A tyrosine on a loop, between a helix and a strand, marks the middle of this binding site on a bacterial putative translation initiation inhibitor of the yjgF family. A 74-residue minibinder meets it with a strand and a helix of its own. All structures and outcomes here are model predictions, and experiments might disagree.

Target: MGQGNYLYIAGQIGWDKDARIVSPDFATQFLQALDNVIAVVREAGGATEHIVKLLIFVTDLDAYRAATVAIGEGWRGRFGKYYPAMSLVKVAGLLEPGALVEIEGVAILP

Starting binder: DDYGEFIIRYEWYDDGVLYARADVYADPPYASVIMFDEETGEPLNEYIIYNFDPDDEEDREALRQSVERTYAFR

That tyrosine is the target's Tyr83. The binder's fourth strand packs against it and pairs with the target's backbone at Leu88, while acidic binder residues surround the target's Lys81. Each mutant is made from the best design so far.

## Positions 46 and 62

Problem: Which way do tyrosine in place of Glu46 and tryptophan in place of Ala62 shift affinity?

Solution: Downward, the model predicts, with no reliable placement. Losing Glu46's salt bridge to target Arg65 may hurt, as may crowding target Lys81.

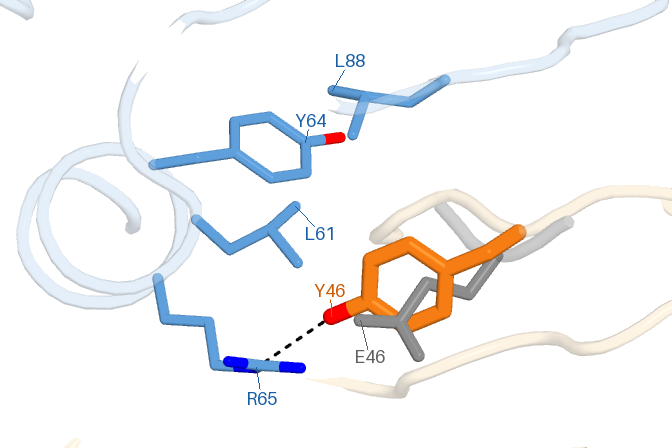
Glu46 (old, gray) becomes tyrosine (new, orange) near target Arg65 and Leu88 (blue). In every panel, a dashed line is a polar contact in that particular model; only those that persist from model to model count as bonds in the text.

## Positions 50 and 51

Problem: How do phenylalanine in place of Tyr50 and glutamate in place of Asn51 change binding?

Solution: They boost predicted binding, and both are kept. Phe50 retains the ring's contacts with target Thr68, Ile71, Gly72, Trp75 and Tyr83, adding Tyr64. Glu51 forms a salt bridge with target Arg76, which asparagine only grazed. Either could explain the gain.

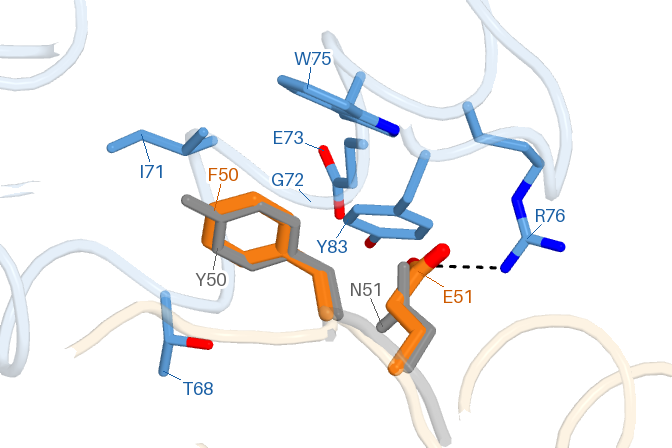
Phe50 and Glu51 with target Trp75, Arg76 and Tyr83.

## Positions 45, 47 and 48

Problem: With glycine in place of Asn45, proline in place of Tyr47 and methionine in place of Ile48, where would binding move?

Solution: Downward, by prediction. The binder shifts, losing Glu46's salt bridge to target Arg65. Glycine and proline both suit strands poorly, which may explain the slip.

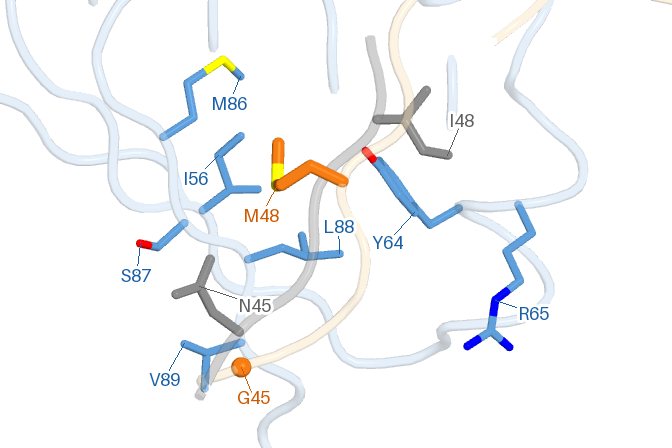
Met48 and Gly45 with target Met86, Ser87 and Leu88.

## Positions 46 and 49

Problem: Are aspartate in place of Glu46 and asparagine in place of Ile49 enhancing, neutral or detrimental?

Solution: Strongly detrimental to predicted affinity, with no convincing complex. Aspartate may be too short for target Arg65, and polar asparagine may pack poorly against target Tyr83.

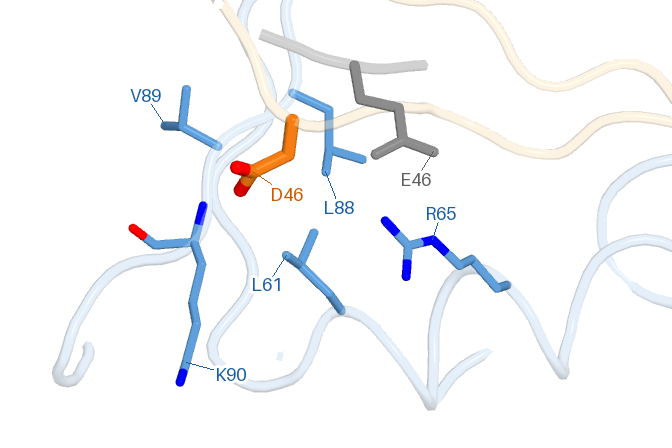
Asp46, overlaid on the earlier pose, near target Arg65 and Leu88.

## Positions 46, 47 and 59

Problem: Which way does affinity go with arginine in place of Glu46, isoleucine in place of Tyr47 and asparagine in place of Asp59?

Solution: Sharply downward in the model, and docking is uncertain. Acids that paired with target Arg65 and Lys81 are gone, and the new arginine may repel Arg65.

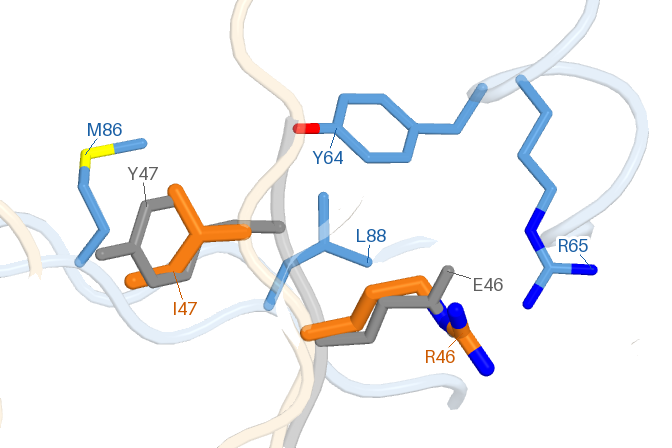
Arg46 and Ile47, overlaid on the earlier pose, near target Arg65 and Met86.

## Positions 45, 46 and 50

Problem: What do leucine in place of Asn45, aspartate in place of Glu46 and isoleucine in place of Phe50 do to binding?

Solution: They severely erode predicted binding, leaving no dependable pose. Plausible causes are the shortened acid and the missing ring beside target Trp75.

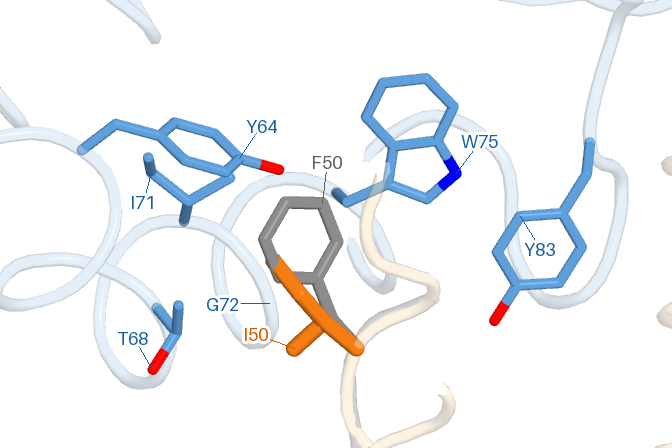
Isoleucine at 50 with target Ile71, Trp75 and Tyr83.

## Positions 48, 51 and 66

Problem: Given methionine in place of Ile48, aspartate in place of Glu51 and phenylalanine in place of Ser66, where would binding move?

Solution: Downward, as computed. The old residues touched target Tyr64, Arg76 and Tyr83, respectively, but without a trustworthy new structure the cause stays open.

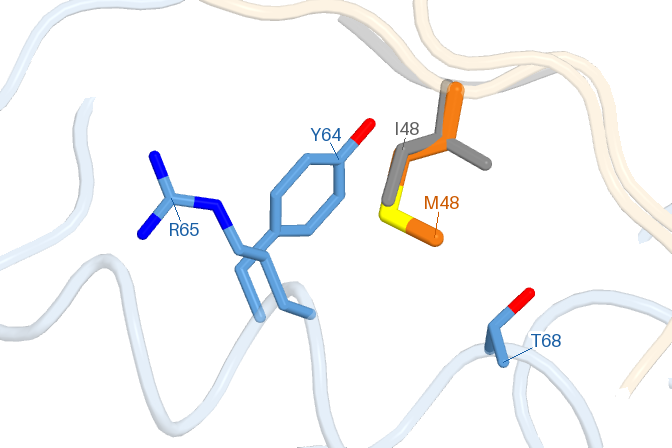
Methionine at 48 with target Tyr64, Arg65 and Thr68.

## Positions 46, 50 and 69

Problem: How would you classify tryptophan in place of Glu46, leucine in place of Phe50 and phenylalanine in place of Arg69?

Solution: Highly detrimental to modelled affinity, with no settled pose. Giving up the acid, the ring and an arginine that hydrogen-bonds to target Tyr83's backbone is probably too much together.

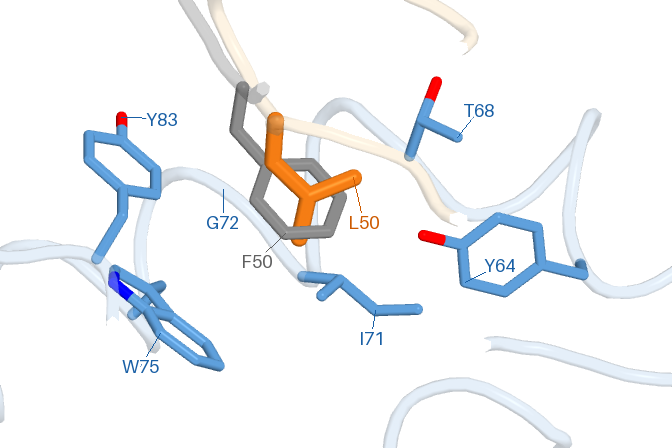
Leucine at 50 with target Ile71, Trp75 and Tyr83.

## Positions 46 and 70

Problem: Which way do tyrosine in place of Glu46 and methionine in place of Thr70 shift affinity?

Solution: Predicted affinity drops. Tyr46 keeps the backbone pairing but trades the salt bridge with target Arg65 for a hydrogen bond. Met70 rests against target Met86 without threonine's hydrogen bond to its backbone. Either trade may be costly.

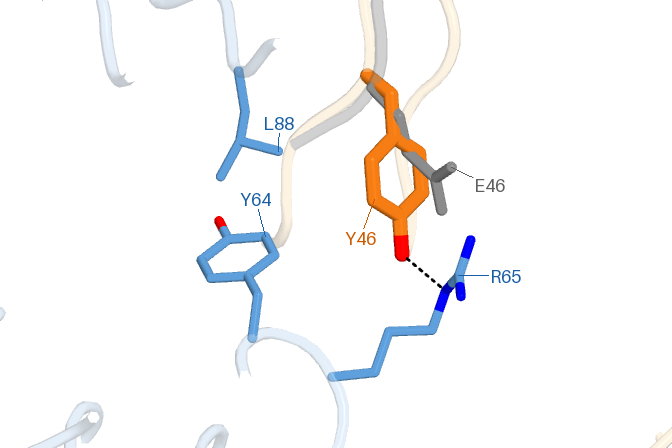
Tyrosine at 46 with target Tyr64, Arg65 and Leu88.

## Positions 2, 32 and 45

Problem: How do arginine in place of Asp2, glutamate in place of Ser32 and phenylalanine in place of Asn45 change binding?

Solution: They strengthen predicted binding, and all carry forward. Glu32 gives target Arg65 another salt bridge where serine made no steady contact, a plausible contributor. Phe45 lies against target Ser87 as asparagine did, and Arg2 has no lasting contact.

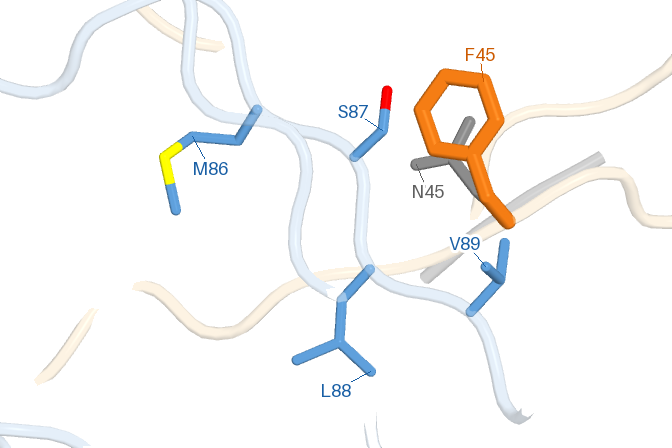
Phenylalanine at 45 with target Ser87 and Val89.

## Positions 3, 50 and 66

Problem: If the binder acquires glutamine in place of both Tyr3 and Phe50, plus aspartate in place of Ser66, where does binding go?

Solution: Far downward, the model suggests, finding no credible placement. Polar glutamine probably suits the largely nonpolar patch around target Ile71 and Trp75 poorly.

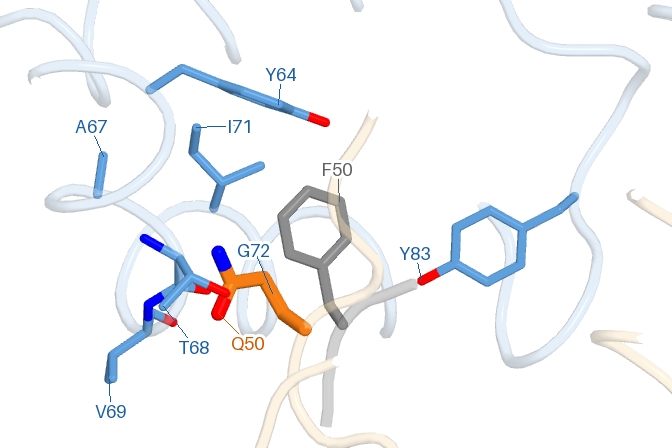
Gln50, overlaid on the earlier pose, near target Ile71 and Tyr83.

## Positions 30 and 47

Problem: Are leucine in place of Tyr30 and phenylalanine in place of Tyr47 enhancing, neutral or detrimental?

Solution: Detrimental to computed affinity. They still touch target Thr68 and Met86, respectively. Binder Ile48 loses its packing against target Arg65, but the contacts offer little else as explanation.

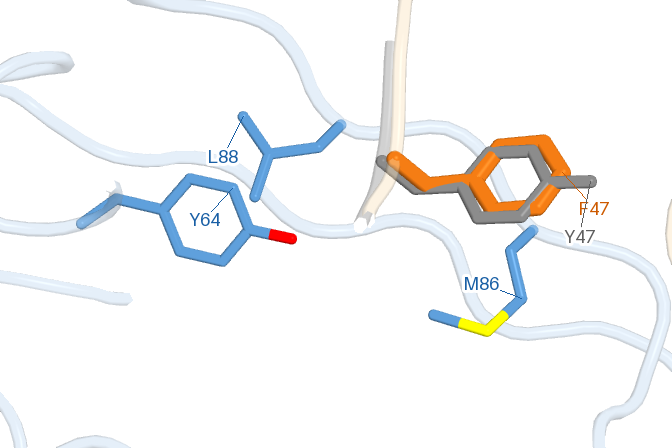
Phenylalanine at 47 with target Tyr64, Met86 and Leu88.

## Positions 8 and 30

Problem: Which way do glutamate in place of Ile8 and leucine in place of Tyr30 push affinity?

Solution: Downward, by prediction. Position 8 stays off the interface, and binder Ile48 again loses target Arg65. The repeat casts suspicion on Leu30, without isolating it.

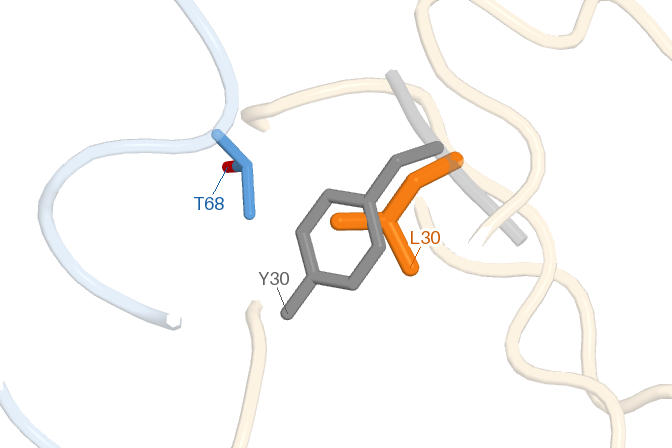
Leucine at 30 with target Thr68.

## Positions 34 and 47

Problem: How do tyrosine in place of Ile34 and phenylalanine in place of Tyr47 change binding?

Solution: They greatly erode predicted binding. Tyr34 merely brushes target Arg65 and Phe47 still meets target Met86, so the contacts leave the drop unexplained.

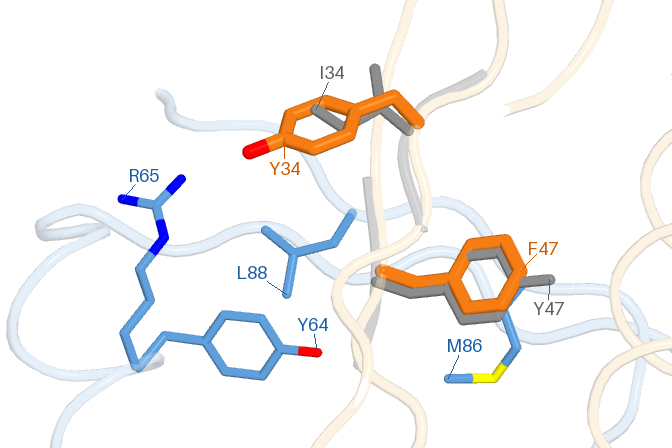
Phe47 and Tyr34 with target Arg65 and Met86.

## Positions 34 and 35

Problem: With tyrosine in place of Ile34 and phenylalanine in place of Met35, where would binding move?

Solution: Upward in the model, and both stay. Tyr34 skims target Arg65 and binder Glu32 now packs against it, but the previous mutant shares those features. Phe35 has no steady target contact, so the difference may lie in the binder's fold or in keeping Tyr47.

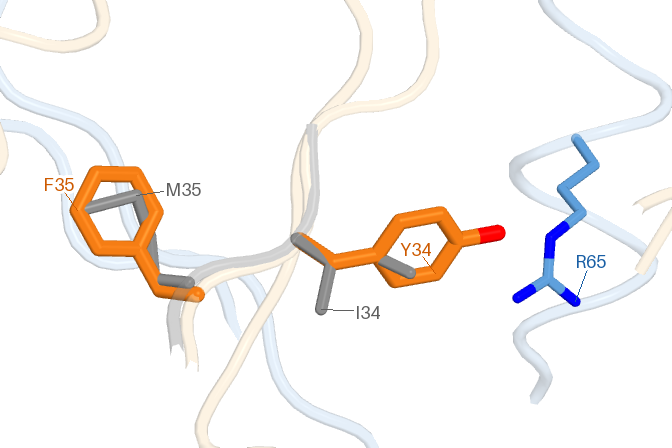
Tyr34 and Phe35 with target Arg65.

## Positions 45 and 50

Problem: How would you classify asparagine in place of Phe45 and tyrosine in place of Phe50?

Solution: Strongly detrimental to predicted affinity. These restored starting residues keep the packing, and Asn45 even hydrogen-bonds to target Ser87. Contacts don't explain the loss, though stripping water from polar groups might.

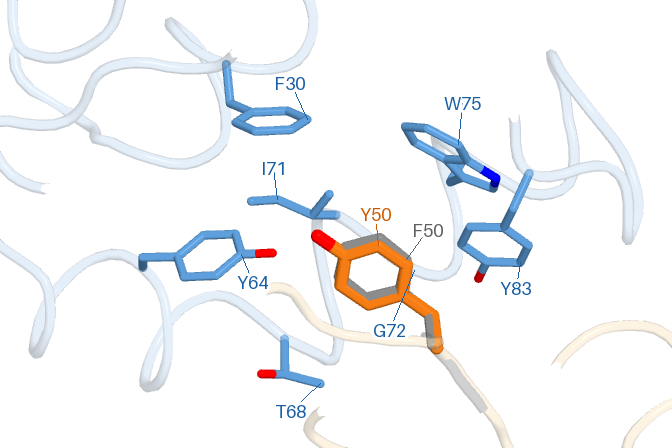
Tyrosine at 50 with target Ile71, Trp75 and Tyr83.

## Positions 28 and 50

Problem: Which way do aspartate in place of Pro28 and tyrosine in place of Phe50 shift affinity?

Solution: Modelled affinity falls. Asp28 gives up proline's contact with target Val69, and Tyr50 hydrogen-bonds to target Tyr64 but leaves Thr68. Binder Glu32 also loses its salt bridge, which may contribute.

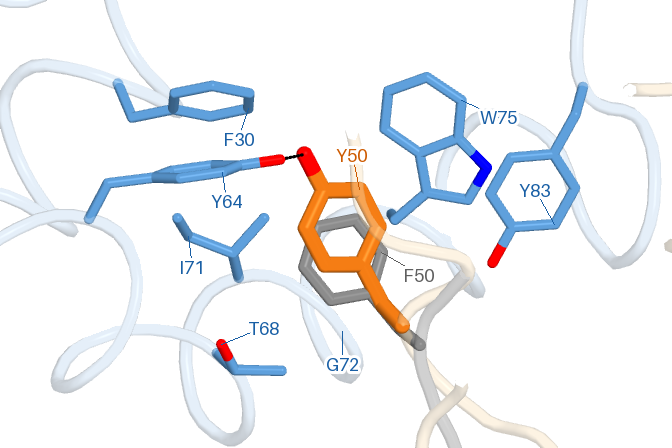
Tyrosine at 50 with target Tyr64, Thr68 and Trp75.

## What this target wants

The overall best design: DRYGEFIIRYEWYDDGVLYARADVYADPPYAEVYFFDEETGEPLFEYIIFEFDPDDEEDREALRQSVERTYAFR

It carries Arg2, Glu32, Tyr34, Phe35, Phe45, Phe50 and Glu51. Its interface is confidently modelled, and it is predicted to bind far better than the start.

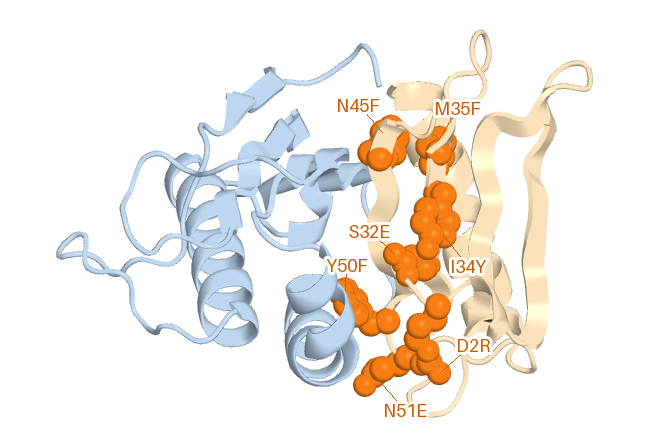
The final complex, with the target pale blue, the binder pale orange and mutated side chains as orange spheres.

The predictions favor an intact binder strand from 45 to 50, with Phe45, Tyr47, Ile48 and Ile49 against target Ser87, Met86, Tyr64 and Tyr83, respectively, and phenylalanine at 50 beside target Ile71 and Trp75. They also favor acids facing the target's positive charges: Glu32 and Glu46 for Arg65, Glu51 for Arg76, and Asp56, Glu58 and Asp59 for Lys81. The binder's Pro28, Tyr30 and Phe73 add packing, while its Arg69 and Thr70 hydrogen-bond to the target's backbone.

The predictions argue against replacing Glu46 or Tyr47, putting glycine and proline in the strand, or using an aliphatic or polar side chain at 50, even tyrosine. Since every mutant combines mutations, each of these preferences remains an inference.